Q: The target is a DUF6924 domain-containing protein from Mycobacteriales.

Target sequence: MTRPALPDASVLIRTDYTDDVAWTELATAAQAPSEPDEFTANLVLVEGPAWDSISVDELLDQLGNSSTTYVFLADAESIAHPDHPILAVETSVVGRGQTVRVIASRMSSIENNLSLANMDFVEFVEGADADGVFRGF

Starting minibinder: SDEDDAGLTPEQRERRAERRARLMKQAEERLEEHAELFEIIEEIEDPELKKRLLWILYFKVMVLYSARRGLDNPEFLERLRDLARRIKEELER

All structures and outcomes discussed here are computed, not measured.

What happens with the binder swaps V63G and R68A?

A: The modelled interface deteriorates sharply, leaving no reliable pose. Both positions are on the binder's second helix. Val63 sits against the target's Phe39, Asn112, Asn113 and Leu116, while Arg68 lies on its Met119 and Phe137 and forms a salt bridge with its Glu123. Trimming both probably removes too much contact surface. The starting design remains the reference, the best so far, on which each new mutant is built and against which it is judged.

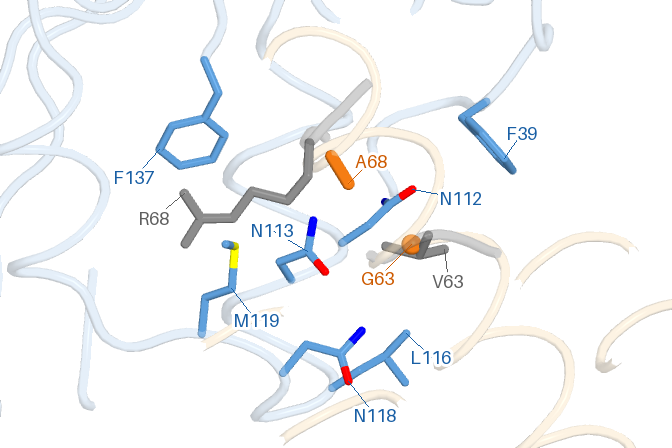
V63G and R68A, with old side chains gray, new ones orange and target residues blue, including Phe39, Leu116, Met119 and Phe137. Dashes in these pictures mark polar contacts in a single prediction; the text goes by what most predictions agree on, which may be fewer bonds.

Q: What about A67Y on its own?

A: Predicted binding is much weaker. The binder's Ala67, also on the second helix, touches the target's Phe137. With tyrosine there, the binder cannot be placed with confidence, which suggests that a bulky, rigid ring does not fit.

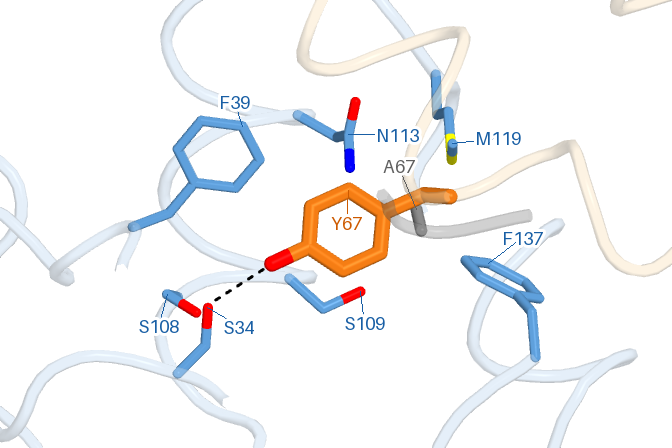
A67Y among target residues including Ser109, Asn113, Met119 and Phe137.

Q: And K60D with A67K?

A: This mutant underperforms badly in silico and has no dependable pose. The binder's Lys60, on the second helix, lies along the target's Leu116 and Asn118 and hydrogen-bonds to both. Aspartate may be too short to do that, or the new lysine may crowd the target near Phe137.

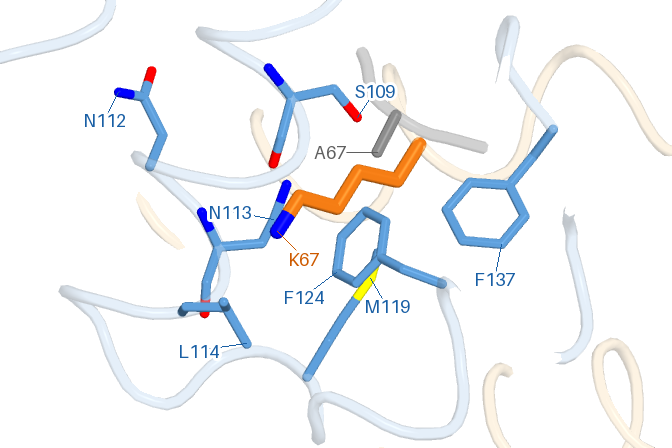
A67K laid onto the reference pose, near the target's Ser109, Asn113, Met119 and Phe137.

Q: How does K60F fare?

A: It is computed to be unfavorable. Phenylalanine still touches the target's Leu116, and its backbone still bonds to the target's Asn118, but lysine's side-chain hydrogen bonds and its packing against Asn118 disappear. Elsewhere, the binder's Val63 and Leu64 gain contacts and its Gln26 loses a hydrogen bond. A ring seems to follow this surface less well than a flexible chain.

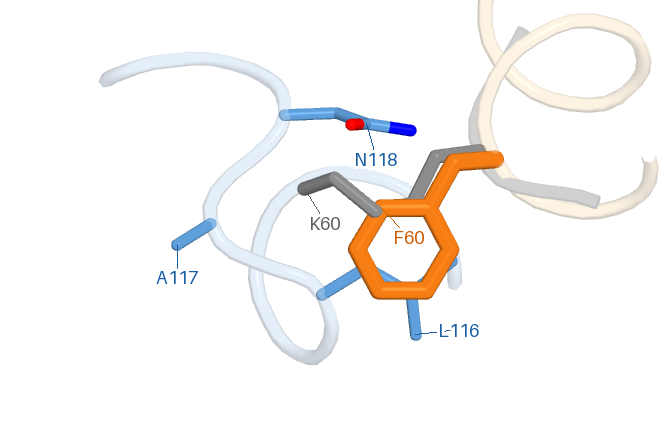
K60F beside the target's Leu116, Ala117 and Asn118.

Q: What do K60E and A67G do together?

A: Predicted binding is far weaker, and the pose is too uncertain to read. Glutamate brings a negative charge toward an already acidic target, while glycine removes the methyl group that meets the target's Phe137 and may loosen the helix. Either could be responsible.

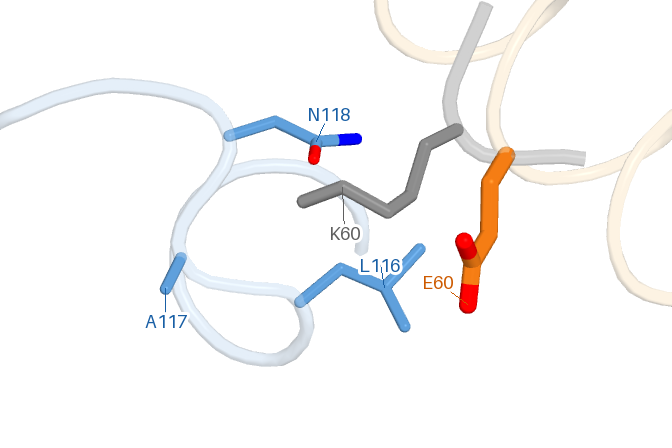
K60E with the target's Leu116, Ala117 and Asn118.

Q: Suppose the swaps are R30M and L64N.

A: The modelled interface deteriorates greatly. Arg30, on the binder's first helix, forms salt bridges with the target's Asp120 and Glu123 and bonds to the backbone of its Asn118, links that a methionine side chain cannot supply. Leu64, on the second helix, only grazes the target. The mutant adopts a different pose in which neither new residue holds a consistent contact.

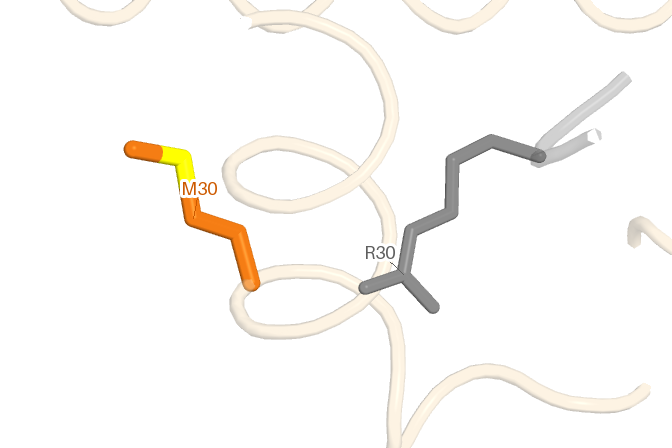
R30M with the old binder laid onto the new pose, where no target residue is near enough to be drawn.

Q: How about K60T with S66N?

A: The pair is computed to be strongly unfavorable. Threonine keeps the backbone hydrogen bond to the target's Asn118 but none of lysine's side-chain contacts. Further along the helix, Asn66 rests against the target's Asp37 and Phe39, as serine does, yet lacks its hydrogen bond to Asp37. Both losses may contribute.

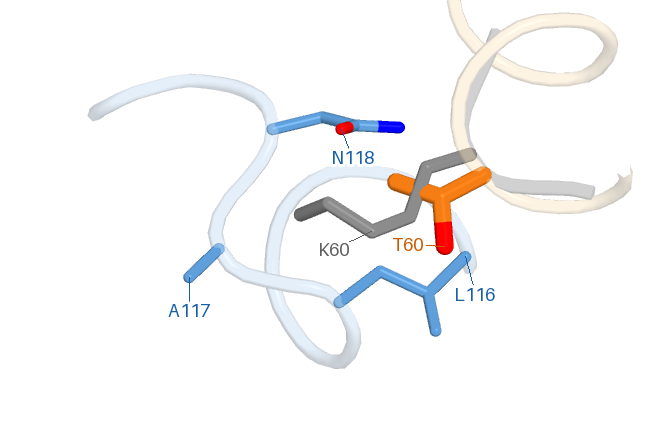
K60T next to the target's Leu116, Ala117 and Asn118.

Q: What comes of L23R and R69Y?

A: Predicted binding is much weaker, with no trustworthy pose. The binder's Leu23, on the first helix, rests on the target's Glu126 and Gly127. Arg69, in a binder loop, touches the target's Pro36 and pairs with its Asp37. Tyrosine cannot keep that salt bridge, though this mutant does not separate the two swaps.

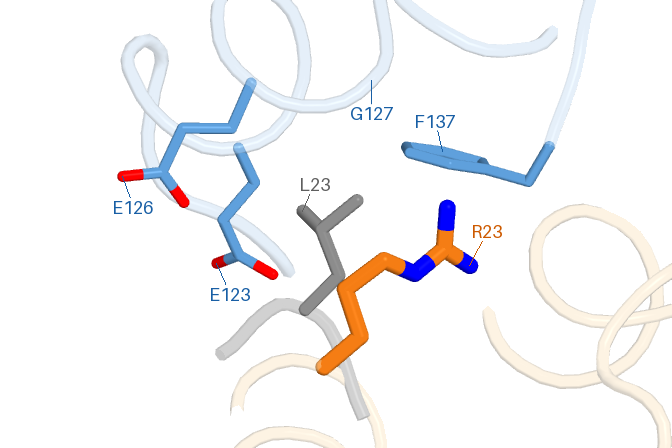
L23R near the target's Glu123, Glu126, Gly127 and Phe137.

Q: And R19E with R30Q?

A: This mutant underperforms by a wide margin in silico. Arg19, on the binder's first helix, bonds to the backbone of the target's Glu126, whereas Glu19 makes no lasting contact. Gln30 hydrogen-bonds to the target's Asn118 and Glu123, but the salt bridges are gone. The acidic patch facing this helix appears to want positive charge.

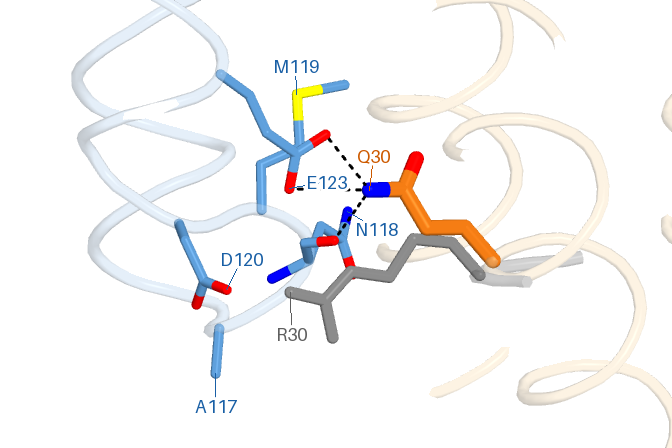
R30Q with target residues including Asn118, Asp120 and Glu123.

Q: What is the result of L23F and S66V?

A: The modelled interface deteriorates. Phe23 meets the same target residues as leucine, so its extra bulk finds no new partner. Val66 stays against the target's Asp37 and Phe39 but has no hydroxyl to bond with Asp37. The binder's Lys60 also loses a hydrogen bond to the target's Asn118, so missing polar contacts are a plausible cause.

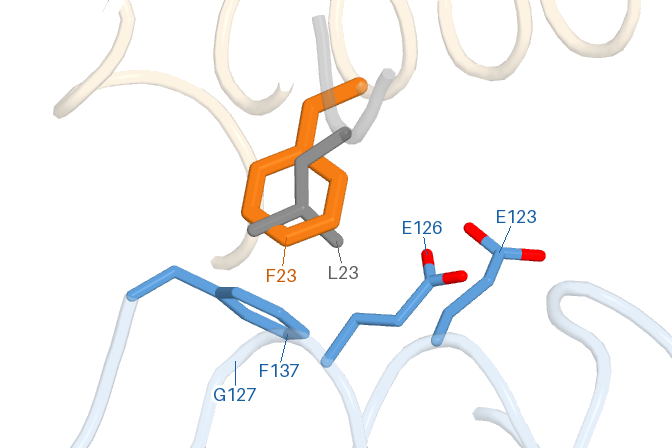
L23F beside the target's Glu123, Glu126, Gly127 and Phe137.

Q: What about R68F on its own?

A: Predicted binding is stronger. Phenylalanine gives up the salt bridge to the target's Glu123 but still lies against its Met119 and Phe137, and the binder's Leu64 now settles onto Met119 too. These nonpolar side chains probably suit an aromatic ring better than a charged group, enough to outweigh even a lost hydrogen bond from the binder's Gln26 to the target's Glu126. This mutant becomes the reference.

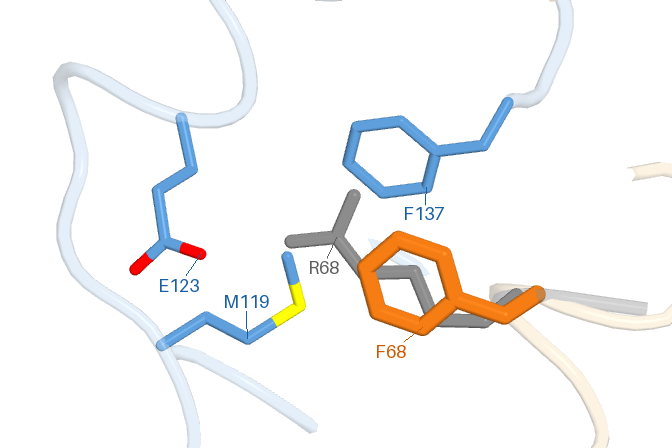
R68F with the target's Met119, Glu123 and Phe137.

Q: How does K60M compare with that?

A: Predicted binding is essentially unchanged. Methionine loses lysine's side-chain hydrogen bonds but, unlike phenylalanine or threonine, lies along both Leu116 and Asn118 of the target. This suggests that a long, flexible shape matters more here than positive charge. The reference keeps Lys60.

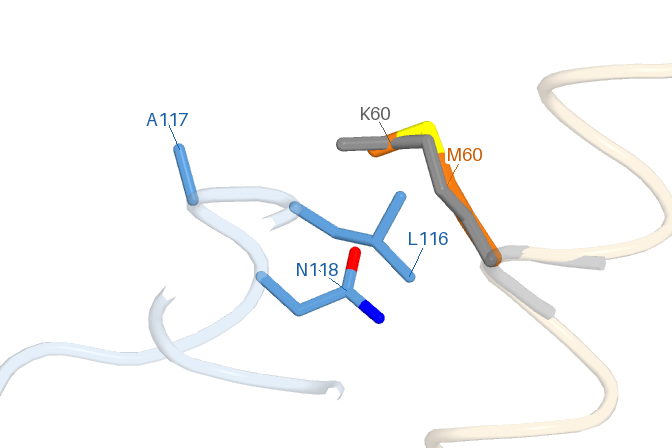
K60M alongside the target's Leu116, Ala117 and Asn118.

Q: What do Q26K and A67E do together?

A: The modelled interface improves. On the first helix, Lys26 keeps glutamine's contact with the target's Glu123 and adds a salt bridge to its Asp120. Glu67 still touches the target's Phe137, now reaches its Met119, and hydrogen-bonds to its Ser109 and Asn113. Position 67 evidently has room for more than alanine, perhaps when the side chain can bend and accept hydrogen bonds. The binder's Val63 and Leu64 lose some packing. Neither swap can be credited alone, and both join R68F in the reference.

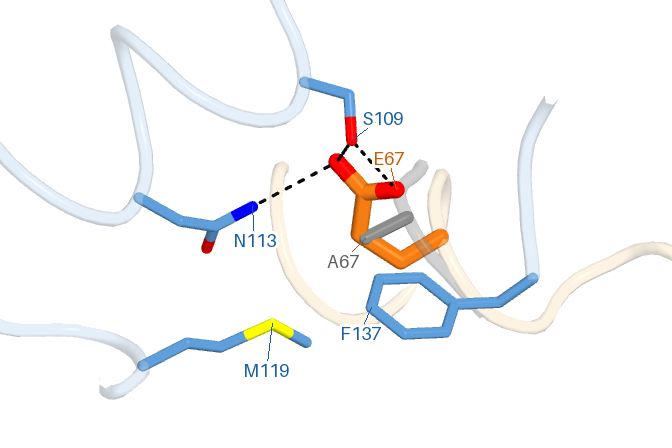
A67E among the target's Ser109, Asn113, Met119 and Phe137.

Q: What does L23R do by itself?

A: It underperforms in silico. In this reference, the binder's Leu23 nestles against the target's Glu123, Glu126 and Phe137, and arginine retains only Phe137. No salt bridge forms despite the nearby acids, so this position seems to depend on fit more than on charge.

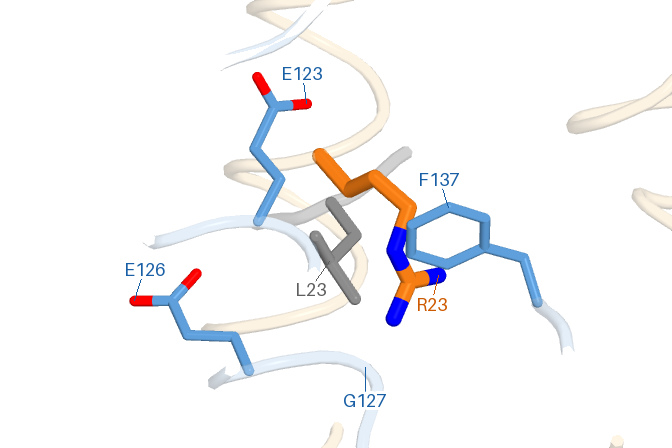
L23R with the target's Glu123, Glu126, Gly127 and Phe137.

Q: And H34Y with R69K?

A: The pair is computed to be unfavorable. Tyr34, on the first helix, hydrogen-bonds to the target's Asn118 as histidine does, and Lys69 preserves the salt bridge to the target's Asp37. The contacts do not explain the decline.

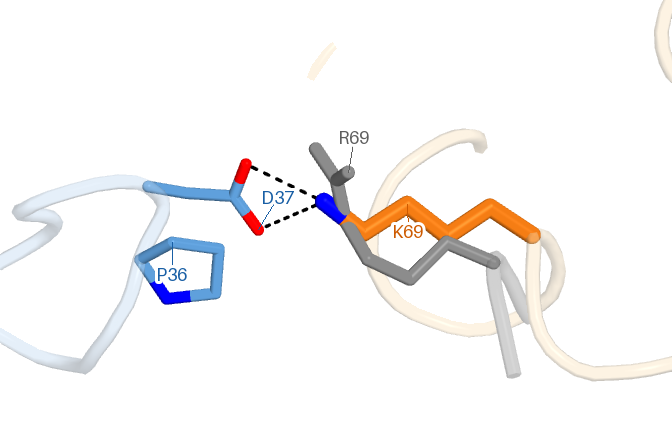
R69K beside the target's Pro36 and Asp37.

Q: How does L71I fare?

A: It performs about level with the reference in silico. Either side chain at this binder loop position only brushes the target's Phe137, so there is probably little to gain or lose. Leu71 stays.

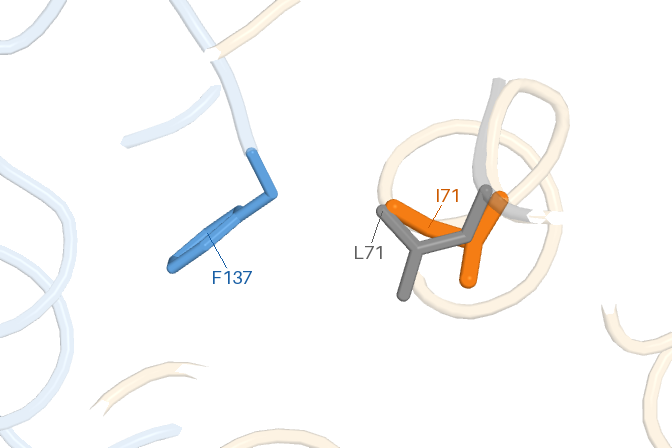
L71I near the target's Phe137.

Q: What happens with R30M and L64E?

A: Predicted binding is far weaker. Met30 still lies against the target's Asn118 and Met119, but loses the backbone bond to Asn118 and the salt bridges to its Asp120 and Glu123. Glu64 hardly reaches the target and adds negative charge near that acidic patch. The binder's Arg19 and Arg22 also let go of the target's Glu126, and new hydrogen bonds elsewhere apparently do not compensate.

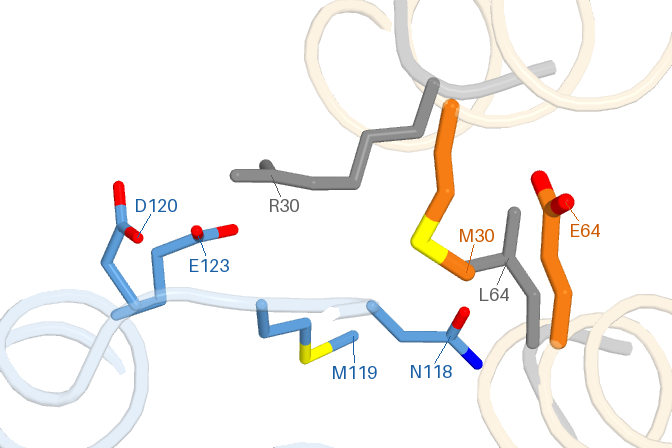
R30M and L64E with the target's Asn118, Met119, Asp120 and Glu123.

Q: What about R30I with E67K?

A: The modelled interface deteriorates severely, and the pose shifts. Ile30 touches the target's Leu116 in place of arginine's whole network. Lys67 leaves the target's Ser109 and Asn113 for its Thr40, Glu111, Asn112 and Ser115, while the binder's Arg19 and Arg22 again lose the target's Glu126. The new contacts seem a poor substitute for the old.

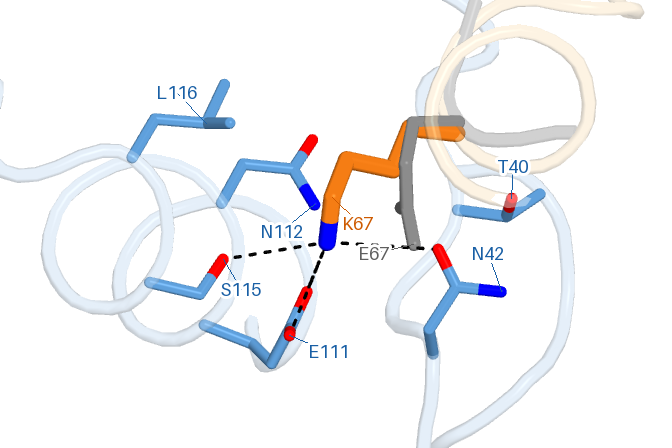
E67K with the old binder laid onto the new pose, near target residues including Thr40, Glu111, Asn112 and Ser115.

Q: Which design comes out best overall?

A: The one carrying Q26K, A67E and R68F. Its predicted binding is much stronger than that of the starting design, and its interface is modelled with confidence.

Final sequence: SDEDDAGLTPEQRERRAERRARLMKKAEERLEEHAELFEIIEEIEDPELKKRLLWILYFKVMVLYSEFRGLDNPEFLERLRDLARRIKEELER

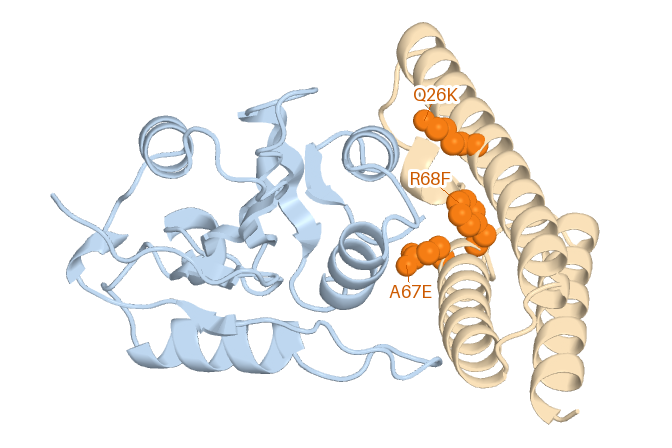
The whole final complex, with the target pale blue, the binder pale orange and the side chains of Q26K, A67E and R68F as orange spheres.

Q: So what does this target want from a binder?

A: The predictions favor a positively charged first helix facing the target's Asp120, Glu123 and Glu126, supplied by the binder's Arg19, Arg22, Lys26 and Arg30. Arg30 looks central, since every mutant lacking it fares far worse, although each also carries another swap. In the midst of these charges, position 23 prefers leucine to arginine.

On the second helix, they favor nonpolar contact: the binder's Phe59 and Val63 against the target's Phe39, Phe68 against its Met119, and a long, flexible lysine or methionine at position 60 along its Leu116 and Asn118. Polar partners complete the site, with the binder's Glu67, favored together with Lys26, bonding to the target's Ser109 and Asn113, His34 to its Asn118, and Arg69 to its Asp37.

They argue against tyrosine at binder position 67 and phenylalanine at 60. On the less certain evidence of paired swaps, they also discourage stripping positive charge from the first helix, placing short or acidic residues at 60, using lysine or glycine at 67, replacing Ser66, making Leu64 polar, and cutting back the side chains at 63 and 68 together.